# Shaping a minibinder against a Synchytrium glutathione transferase

The target is a glutathione transferase from Synchytrium, or possibly one domain of it. The site is a largely hydrophobic surface formed by helices, with scattered polar groups and lysines at one end.

Target sequence: MSTEVFTVTLGKEYGYVLLTAITMQIQMILTGAAIGSQRKKHGVKYPDMGSGRHAAKLTEAAWTEFNNYQRAHYNYVENITPVTVLLLTGGLFYPLVSAGLGVTYIVGRYVYSTGYTSSGANGRGIGAGILHIGDIGLLGVSVYGILHKVLGLF

The binder has 68 residues and lays its first helix along this surface.

Starting binder sequence: SKFMVKVMLLVLIPQIFDFLENIARIDYELEIEDADDDDADELEEKMEKVIESLRKIRDELKEAVLNW

The two are predicted to dock like this:
């Protein structure tokens, strides 16, 4: 007779989910733009990504500085797709909790990037802990919402 | 909530201004590298004034967000 449906109504609170997602993109872009400054500072021309012919001419300290910026940015790039999907998905069911976990991720990314670029790879640990509260929390909220609110399995 | 927006701004403001300060410093330092001693001293003074101005704007924006 009729097809089973579920309905989602998006109120004002989903606006915070959307704003959080956009803020993540801006933040990631800023970490990438910082690499451009490092290329100019150290003479690392495209397409060298930190291990090519131009980077090979750097002192160890300069090479490490350039590659710390590269890794801080690329860690974000590697994770932006899953965290954005989890944020937008969890927000369908639990918008304020999901937006809060997204803000936790944003704070964690700030601490991660500043720790990595100021203290090297070992300086990223506190930020990594904070951002994983965010992304693991979003995973839990998204899965719970799907199983409970959509599929009705409990 | 207004609090979530404040936190986002308080994270972004220092990141934006760190980027702007780095651009300014790198651009002046490259120009200083090519300058004679008298011009290099003048350029370094200009660079420090630009950095100071950026930091003042950053701090004013942070205060505006905190008081918002």
């Amino acid at each position: 007779m009729s097809t089973e449906v579920f309905t989602v109504t998006l109120g004002k609170e989903y606006g915070y989910v959307l704003l959080t997602a956009i803020t993540m993109q801006i933040q990631m872009i800023l970490t990438g733009a910082a690499i451009g400054s490092q290329r100019k500072k150290h003479g690392v021309k495209y397409p060298d990504m930190g291990s090519g012919r131009h980077a090979a001419k750097l002192t160890e300290a300069a090479w490490t500085e350039f590659n710390n910026y590269q890794r801080a940015h690329y860690n974000y790039v590697e994770n932006i797709t899953p965290v954005t999907v989890l944020l937008l998905t969890g927000g369908l069911f639990y918008p304020l909790v999901s937006a809060g976990l997204g803000v936790t991720y944003i704070v964690g990314r700030y601490v991660y990037s500043t720790g990595y670029t100021s203290s090297g790879a070992n300086g990223r640990g506190i930020g990594a802990g904070i951002l994983h509260i965010g992304d693991i929390g979003l995973l839990g909220v998204s899965v719970y919402g799907i199983l409970h609110k959509v599929l009705g399995l409990f | 909530s207004k609090f979530m927006v404040k936190v986002m701004l308080l994270v972004l403001i220092p990141q934006i201004f760190d980027f702007l300060e780095n651009i300014a410093r790198i651009d002046y330092e490259l120009e200083i590298e090519d300058a004679d001693d008298d011009d290099a001293d003048e350029l370094e003074e200009k660079m420090e004034k630009v950095i100071e101005s950026l930091r003042k704007i950053r701090d004013e924006l942070k205060e505006a967000v905190l008081n918002w």

Every structure and binding effect described here is computed, not measured. Each mutant is made from the best design so far and compared with it.

## 1. L12A+D27Q

Q: Binder Leu12 rests against the target's Thr23, Ile26 and Gln27, while binder Asp27 forms a salt bridge with target Lys40. How should L12A+D27Q rank against the starting design?

A: Far below it in predicted binding, so both swaps are dropped. The mutant cannot be placed reliably on the target. Losing hydrophobic bulk and losing a charge could each contribute.

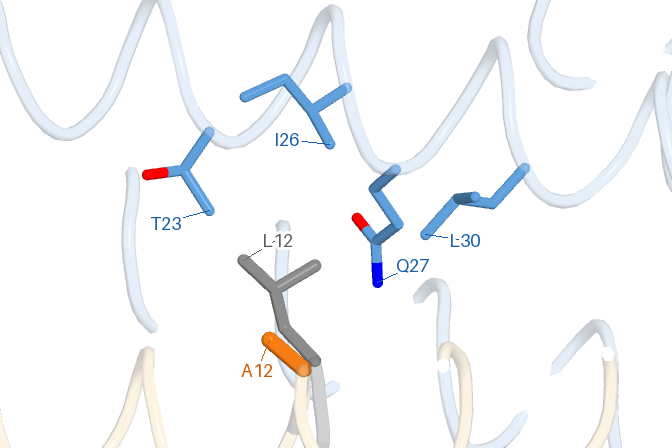
L12A, with the old side chain in gray, the new one in orange, and target Thr23, Ile26, Gln27 and Leu30 in blue. The close-ups each come from a single predicted structure, whose polar contacts are dashed; the description keeps to bonds found in a majority of the models.

## 2. I23E

Q: Binder Ile23 only grazes target Ser37. How does I23E alter recognition of the target?

A: Predicted recognition improves, and the swap is kept. Glu23 hydrogen-bonds to target Ser37 and forms a salt bridge with target Lys40, while binder Met4 gains contact with target Leu96. A carboxylate probably suits this polar, positively charged patch better than a hydrocarbon does.

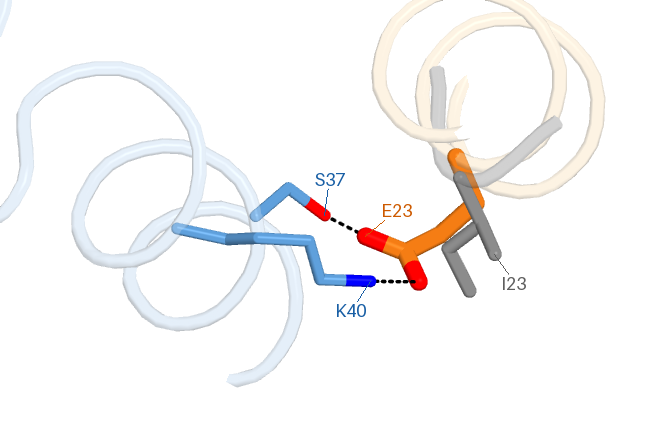
I23E beside target Ser37 and Lys40.

## 3. M8V+L12M+F19M+L30R

Q: Binder Met8 nestles among target Leu19, Thr20, Thr23, Val103 and Ile106, and binder Leu12 meets target Thr23, Ile26 and Gln27. Binder Phe19 and Leu30 touch target Ala33 and Lys40, respectively. What would you anticipate from M8V+L12M+F19M+L30R?

A: A large predicted decline, and nothing is kept. Val8 reaches only target Thr23 and Val103, Met12 loses target Ile26, Met19 shifts to target Leu30, and Arg30 hydrogen-bonds to the backbone of target Lys40. Thinner packing along the helix may outweigh that new bond.

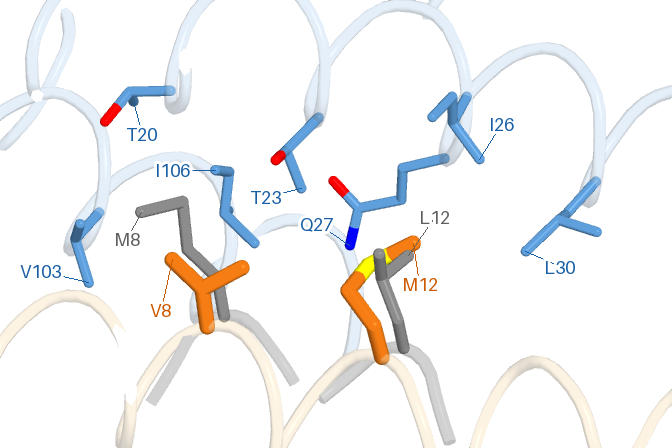
M8V+L12M among target Thr20, Thr23, Ile26, Gln27, Val103 and Ile106.

## 4. S1L+K2G+V7F+E23Q

Q: Binder Ser1 makes a backbone hydrogen bond to target Tyr16, which binder Lys2 brushes. Binder Val7 touches target Val103, and binder Glu23 engages target Ser37 and Lys40. Where should S1L+K2G+V7F+E23Q rank?

A: Far below the best design so far in predicted binding, so it is set aside. Leu1 trades the hydrogen bond for contact with target Tyr16 and Leu96, Phe7 hardly meets target Val103, and Gln23 keeps the bond to target Ser37 but loses the salt bridge. Binder Met4 and Leu12 also lose contacts, so both charge and packing may matter.

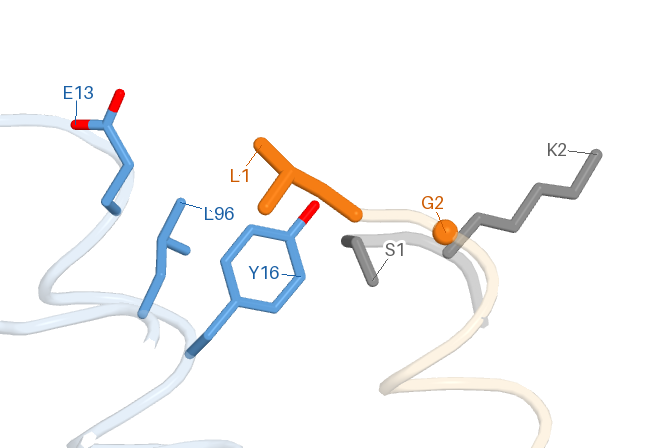
S1L+K2G near target Glu13, Tyr16 and Leu96.

## 5. I51V

Q: Ile51, in the binder's second helix, has no lasting contact with the target. How does I51V affect recognition?

A: Predicted recognition is essentially unchanged, and Ile51 stays. Valine makes no lasting contact either, so the target probably has little sense of the missing carbon.

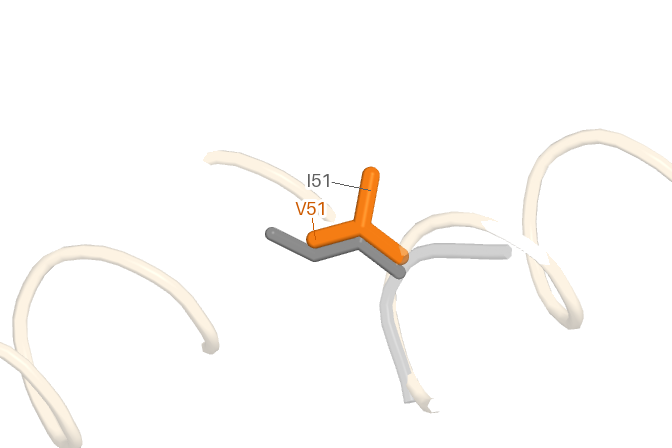
I51V, with no target residue near enough to draw.

## 6. K2W

Q: Binder Lys2 only skims target Tyr16. If you try K2W, what do you expect?

A: Essentially no change in predicted binding, so the swap is not adopted. Trp2 also just skims target Tyr16, and binder Ser1 loses its hydrogen bond to that residue. This tip of the binder seems to contribute little.

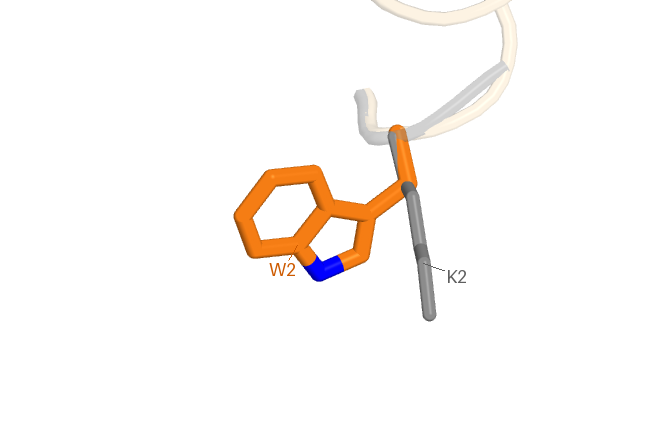
K2W, with no target residue within drawing range.

## 7. L12F

Q: Binder Leu12 lies against target Thr23, Ile26 and Gln27. How should L12F rank against the best design so far?

A: Below it in predicted binding, so leucine stays. Phe12 retains only target Ile26, and contact with target Leu30 passes from binder Ile16 to Phe19. Both side chains are hydrophobic, which suggests that the rigid ring has a less suitable shape.

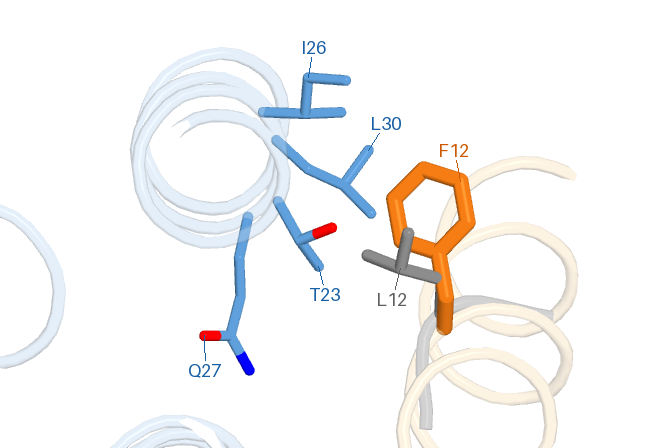
L12F against target Thr23, Ile26, Gln27 and Leu30.

## 8. S1G+V7G+Q15N+E23D

Q: Binder Gln15 hydrogen-bonds to target Gln27 and touches target Tyr110. Binder Ser1 meets target Tyr16, Val7 meets target Val103, and Glu23 meets target Ser37 and Lys40. How does S1G+V7G+Q15N+E23D alter recognition?

A: Predicted recognition worsens, and the swaps are discarded. Gly1 and Asp23 preserve the polar links, but Gly7 loses contact, and Asn15 gives up target Gln27, lying against target Leu30 and Tyr110. Lost packing and glycine's tendency to loosen helices are plausible causes, though no swap is isolated.

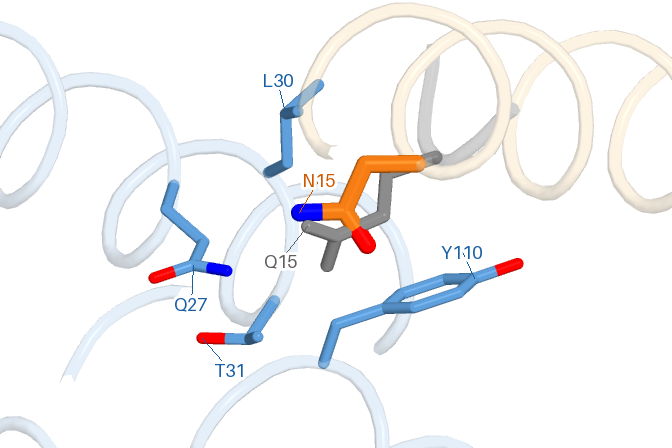
Q15N with target Gln27, Leu30, Thr31 and Tyr110.

## 9. P14W+N22M

Q: Binder Pro14 touches target Tyr110, while binder Asn22 has no stable partner on the target. What would you anticipate from P14W+N22M?

A: A predicted improvement, and both swaps carry forward. Trp14 stays against target Tyr110, Met22 reaches target Ala34, Ser37 and Tyr69, and binder Asp18 gains a hydrogen bond to target Tyr110. The benefit could come from methionine's new packing, from removing a proline within a helix, or from both.

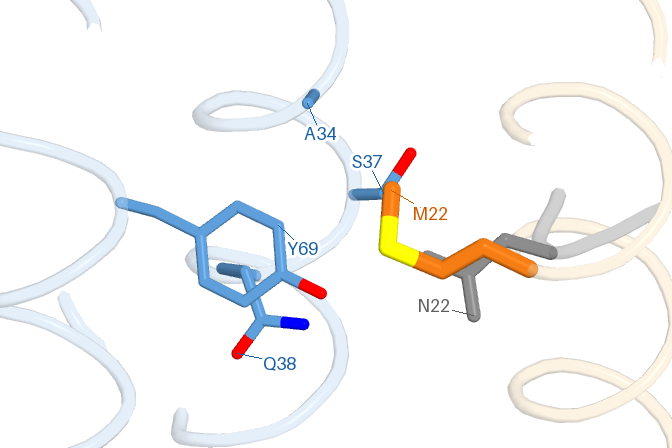
N22M beside target Ala34, Ser37, Gln38 and Tyr69.

## 10. W14M+F19V

Q: Binder Trp14 leans on target Tyr110, and binder Phe19 covers target Ala33 and Ala34. Where should W14M+F19V rank?

A: About level with the best design so far in predicted binding, so neither swap is kept. Met14 still meets target Tyr110, while Val19 only brushes target Leu30 and Ala33. Neither aromatic ring appears essential.

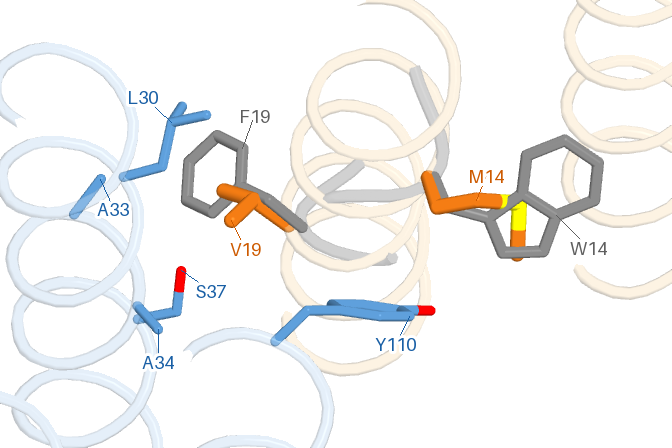
W14M+F19V with target Leu30, Ala33, Ala34 and Tyr110.

## 11. V7A+F19I+I26Y+D27E

Q: Binder Val7 touches target Val103, and Phe19 touches target Ala33 and Ala34. Binder Ile26 lies along target Ser37, Lys40 and Lys41, and binder Asp27 pairs with that Lys40. What does V7A+F19I+I26Y+D27E do to recognition?

A: Predicted recognition worsens greatly, and the mutant is dropped. Ala7 scarcely reaches target Val103, and Ile19 moves to target Leu30. Tyr26 hydrogen-bonds to the backbone of target Lys40, but binder Glu27 and Leu30 lose contact with that lysine. Disruption there may be part of the cost.

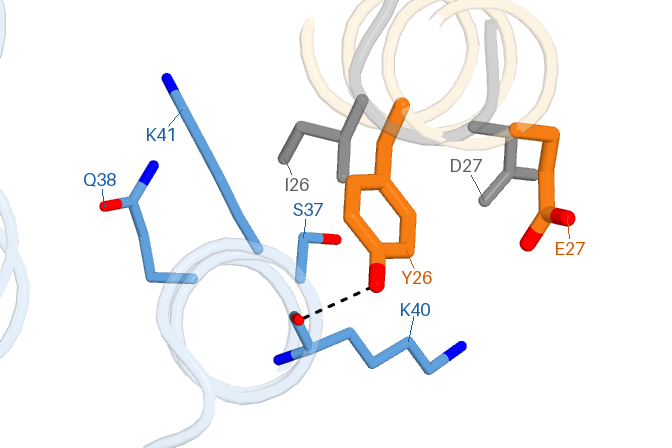
I26Y+D27E near target Ser37, Gln38, Lys40 and Lys41.

## 12. L12P+I26L

Q: Binder Leu12 contacts target Thr23, Ile26 and Gln27, and the binder's own Ile26 contacts target Ser37, Lys40 and Lys41. If you try L12P+I26L, what do you expect?

A: A large predicted decline, so neither swap survives. No dependable binding arrangement emerges. Proline lacks the backbone hydrogen-bond donor a helix uses and cannot match leucine's reach, making it the likelier culprit, although I26L is not tested alone.

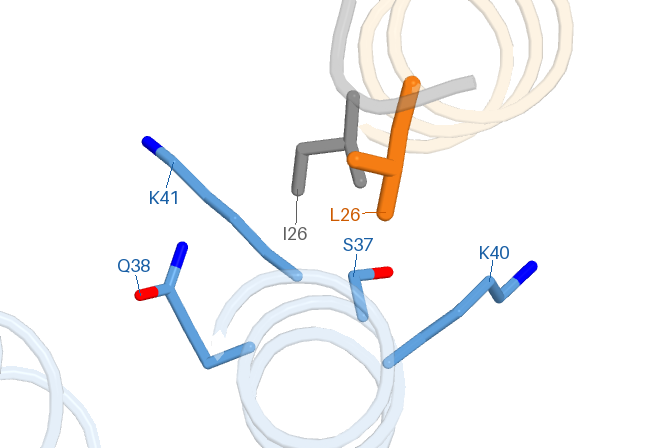
I26L beside target Ser37, Gln38, Lys40 and Lys41.

## 13. M4F+W14L+A35S+L61S

Q: Binder Met4 touches target Tyr16, Ala99 and Val103, and Trp14 touches target Tyr110. Binder Ala35, in a loop, and Leu61, in the second helix, make no lasting target contact. How should M4F+W14L+A35S+L61S rank?

A: Above the best design so far in predicted binding, and all four swaps are kept. Phe4 spreads over target Leu96, Ala99, Gly100 and Val103, Leu14 retains target Tyr110, and the serines remain outside the interface. The target's small alanine and glycine may leave room for a ring, but the gain belongs to the set.

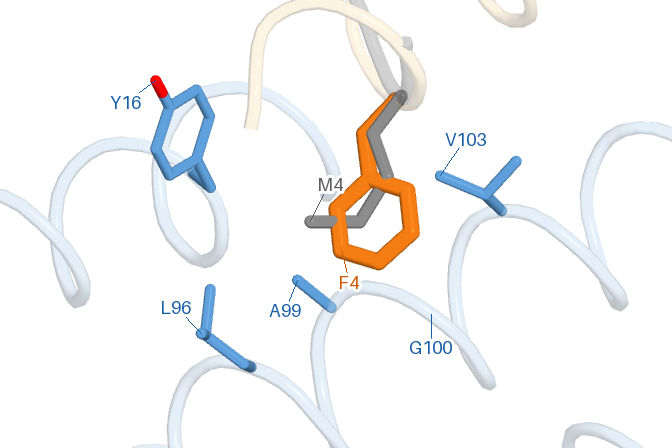
M4F among target Tyr16, Leu96, Ala99, Gly100 and Val103.

## 14. F4M+F19T

Q: Binder Phe4 covers target Leu96, Ala99, Gly100 and Val103, and binder Phe19 covers target Ala33 and Ala34. How does F4M+F19T alter recognition?

A: Predicted recognition worsens, so both phenylalanines stay. Met4 keeps only target Ala99 and Val103, Thr19 grazes target Leu30 and Ala33, and binder Met22 loses target Ser37. The earlier tolerance of Val19 points toward position 4, though threonine's polarity could also matter.

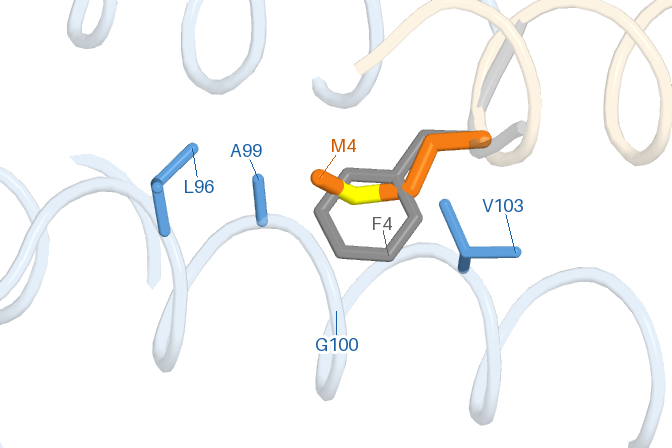
F4M against target Leu96, Ala99, Gly100 and Val103.

## 15. D18W

Q: Binder Asp18 hydrogen-bonds to target Tyr110. What would you anticipate from D18W?

A: A predicted decline, and aspartate stays. Trp18 gives up the bond and touches target Ala34, Tyr69, Thr114 and Thr117, with further packing gained elsewhere. The contacts alone do not explain the result; perhaps the lost bond or the ring's bulk costs more than the packing returns.

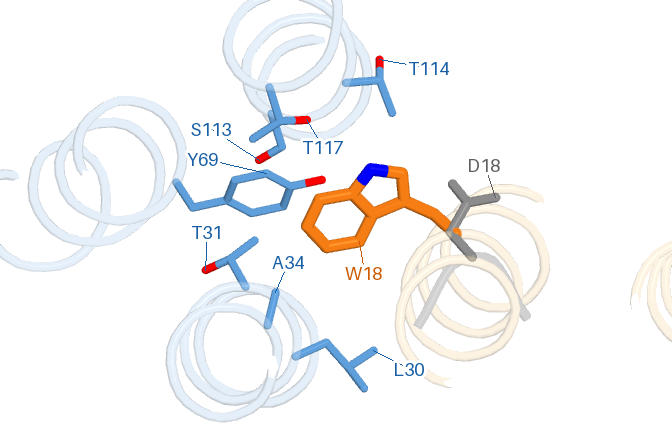
D18W near target Ala34, Tyr69, Thr114 and Thr117.

## 16. Q15D

Q: Binder Gln15 lies against target Gln27 and Tyr110, hydrogen-bonding to the former. Where should Q15D rank?

A: About level with the best design so far in predicted binding, so glutamine stays. Asp15 preserves the bond to target Gln27 and the contact with target Tyr110, which may be why it is tolerated.

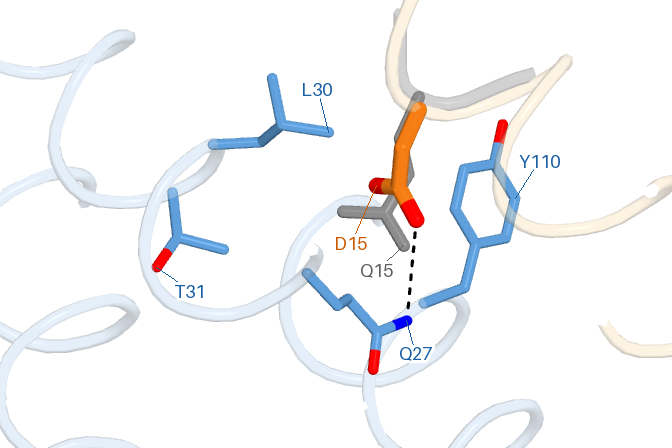
Q15D with target Gln27, Leu30, Thr31 and Tyr110.

## What the target wants from a binder

The best design overall is mutant 13, which differs from the start by M4F+P14L+N22M+I23E+A35S+L61S. It is predicted to bind far better than the start, with a confidently modelled interface.

Final binder sequence: SKFFVKVMLLVLILQIFDFLEMEARIDYELEIEDSDDDDADELEEKMEKVIESLRKIRDESKEAVLNW

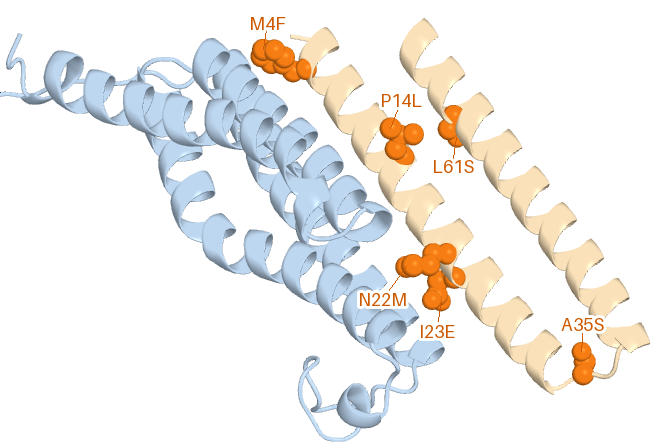
The final complex, with the target in pale blue, the binder in pale orange, and side chains that differ from the start as orange spheres.

The predictions favor a helix with a long hydrophobic face. Binder Phe4, Val5, Val7, Met8 and Val11 cover the region around target Leu19, Val103 and Ile106, while binder Leu12 and Ile16 meet target Ile26 and Leu30, respectively. Binder Met22 extends this face to target Tyr69. Binder positions 14 and 19 appear to accept more than one hydrophobic shape.

They also favor well-placed polar partners: binder Gln15 or Asp15 for target Gln27, Asp18 for target Tyr110, and Glu23 and Asp27 for target Lys40, which binder Ile26 and Leu30 also flank. Glu23 has the clearest support, since it improves predicted binding on its own.

The predictions argue against phenylalanine at binder position 12 and tryptophan at 18. Every mutant that replaces Leu12 fares worse, as do the combinations that shorten Met8 or break a salt bridge to target Lys40. Matching local shape and charge appears to matter more here than adding bulk.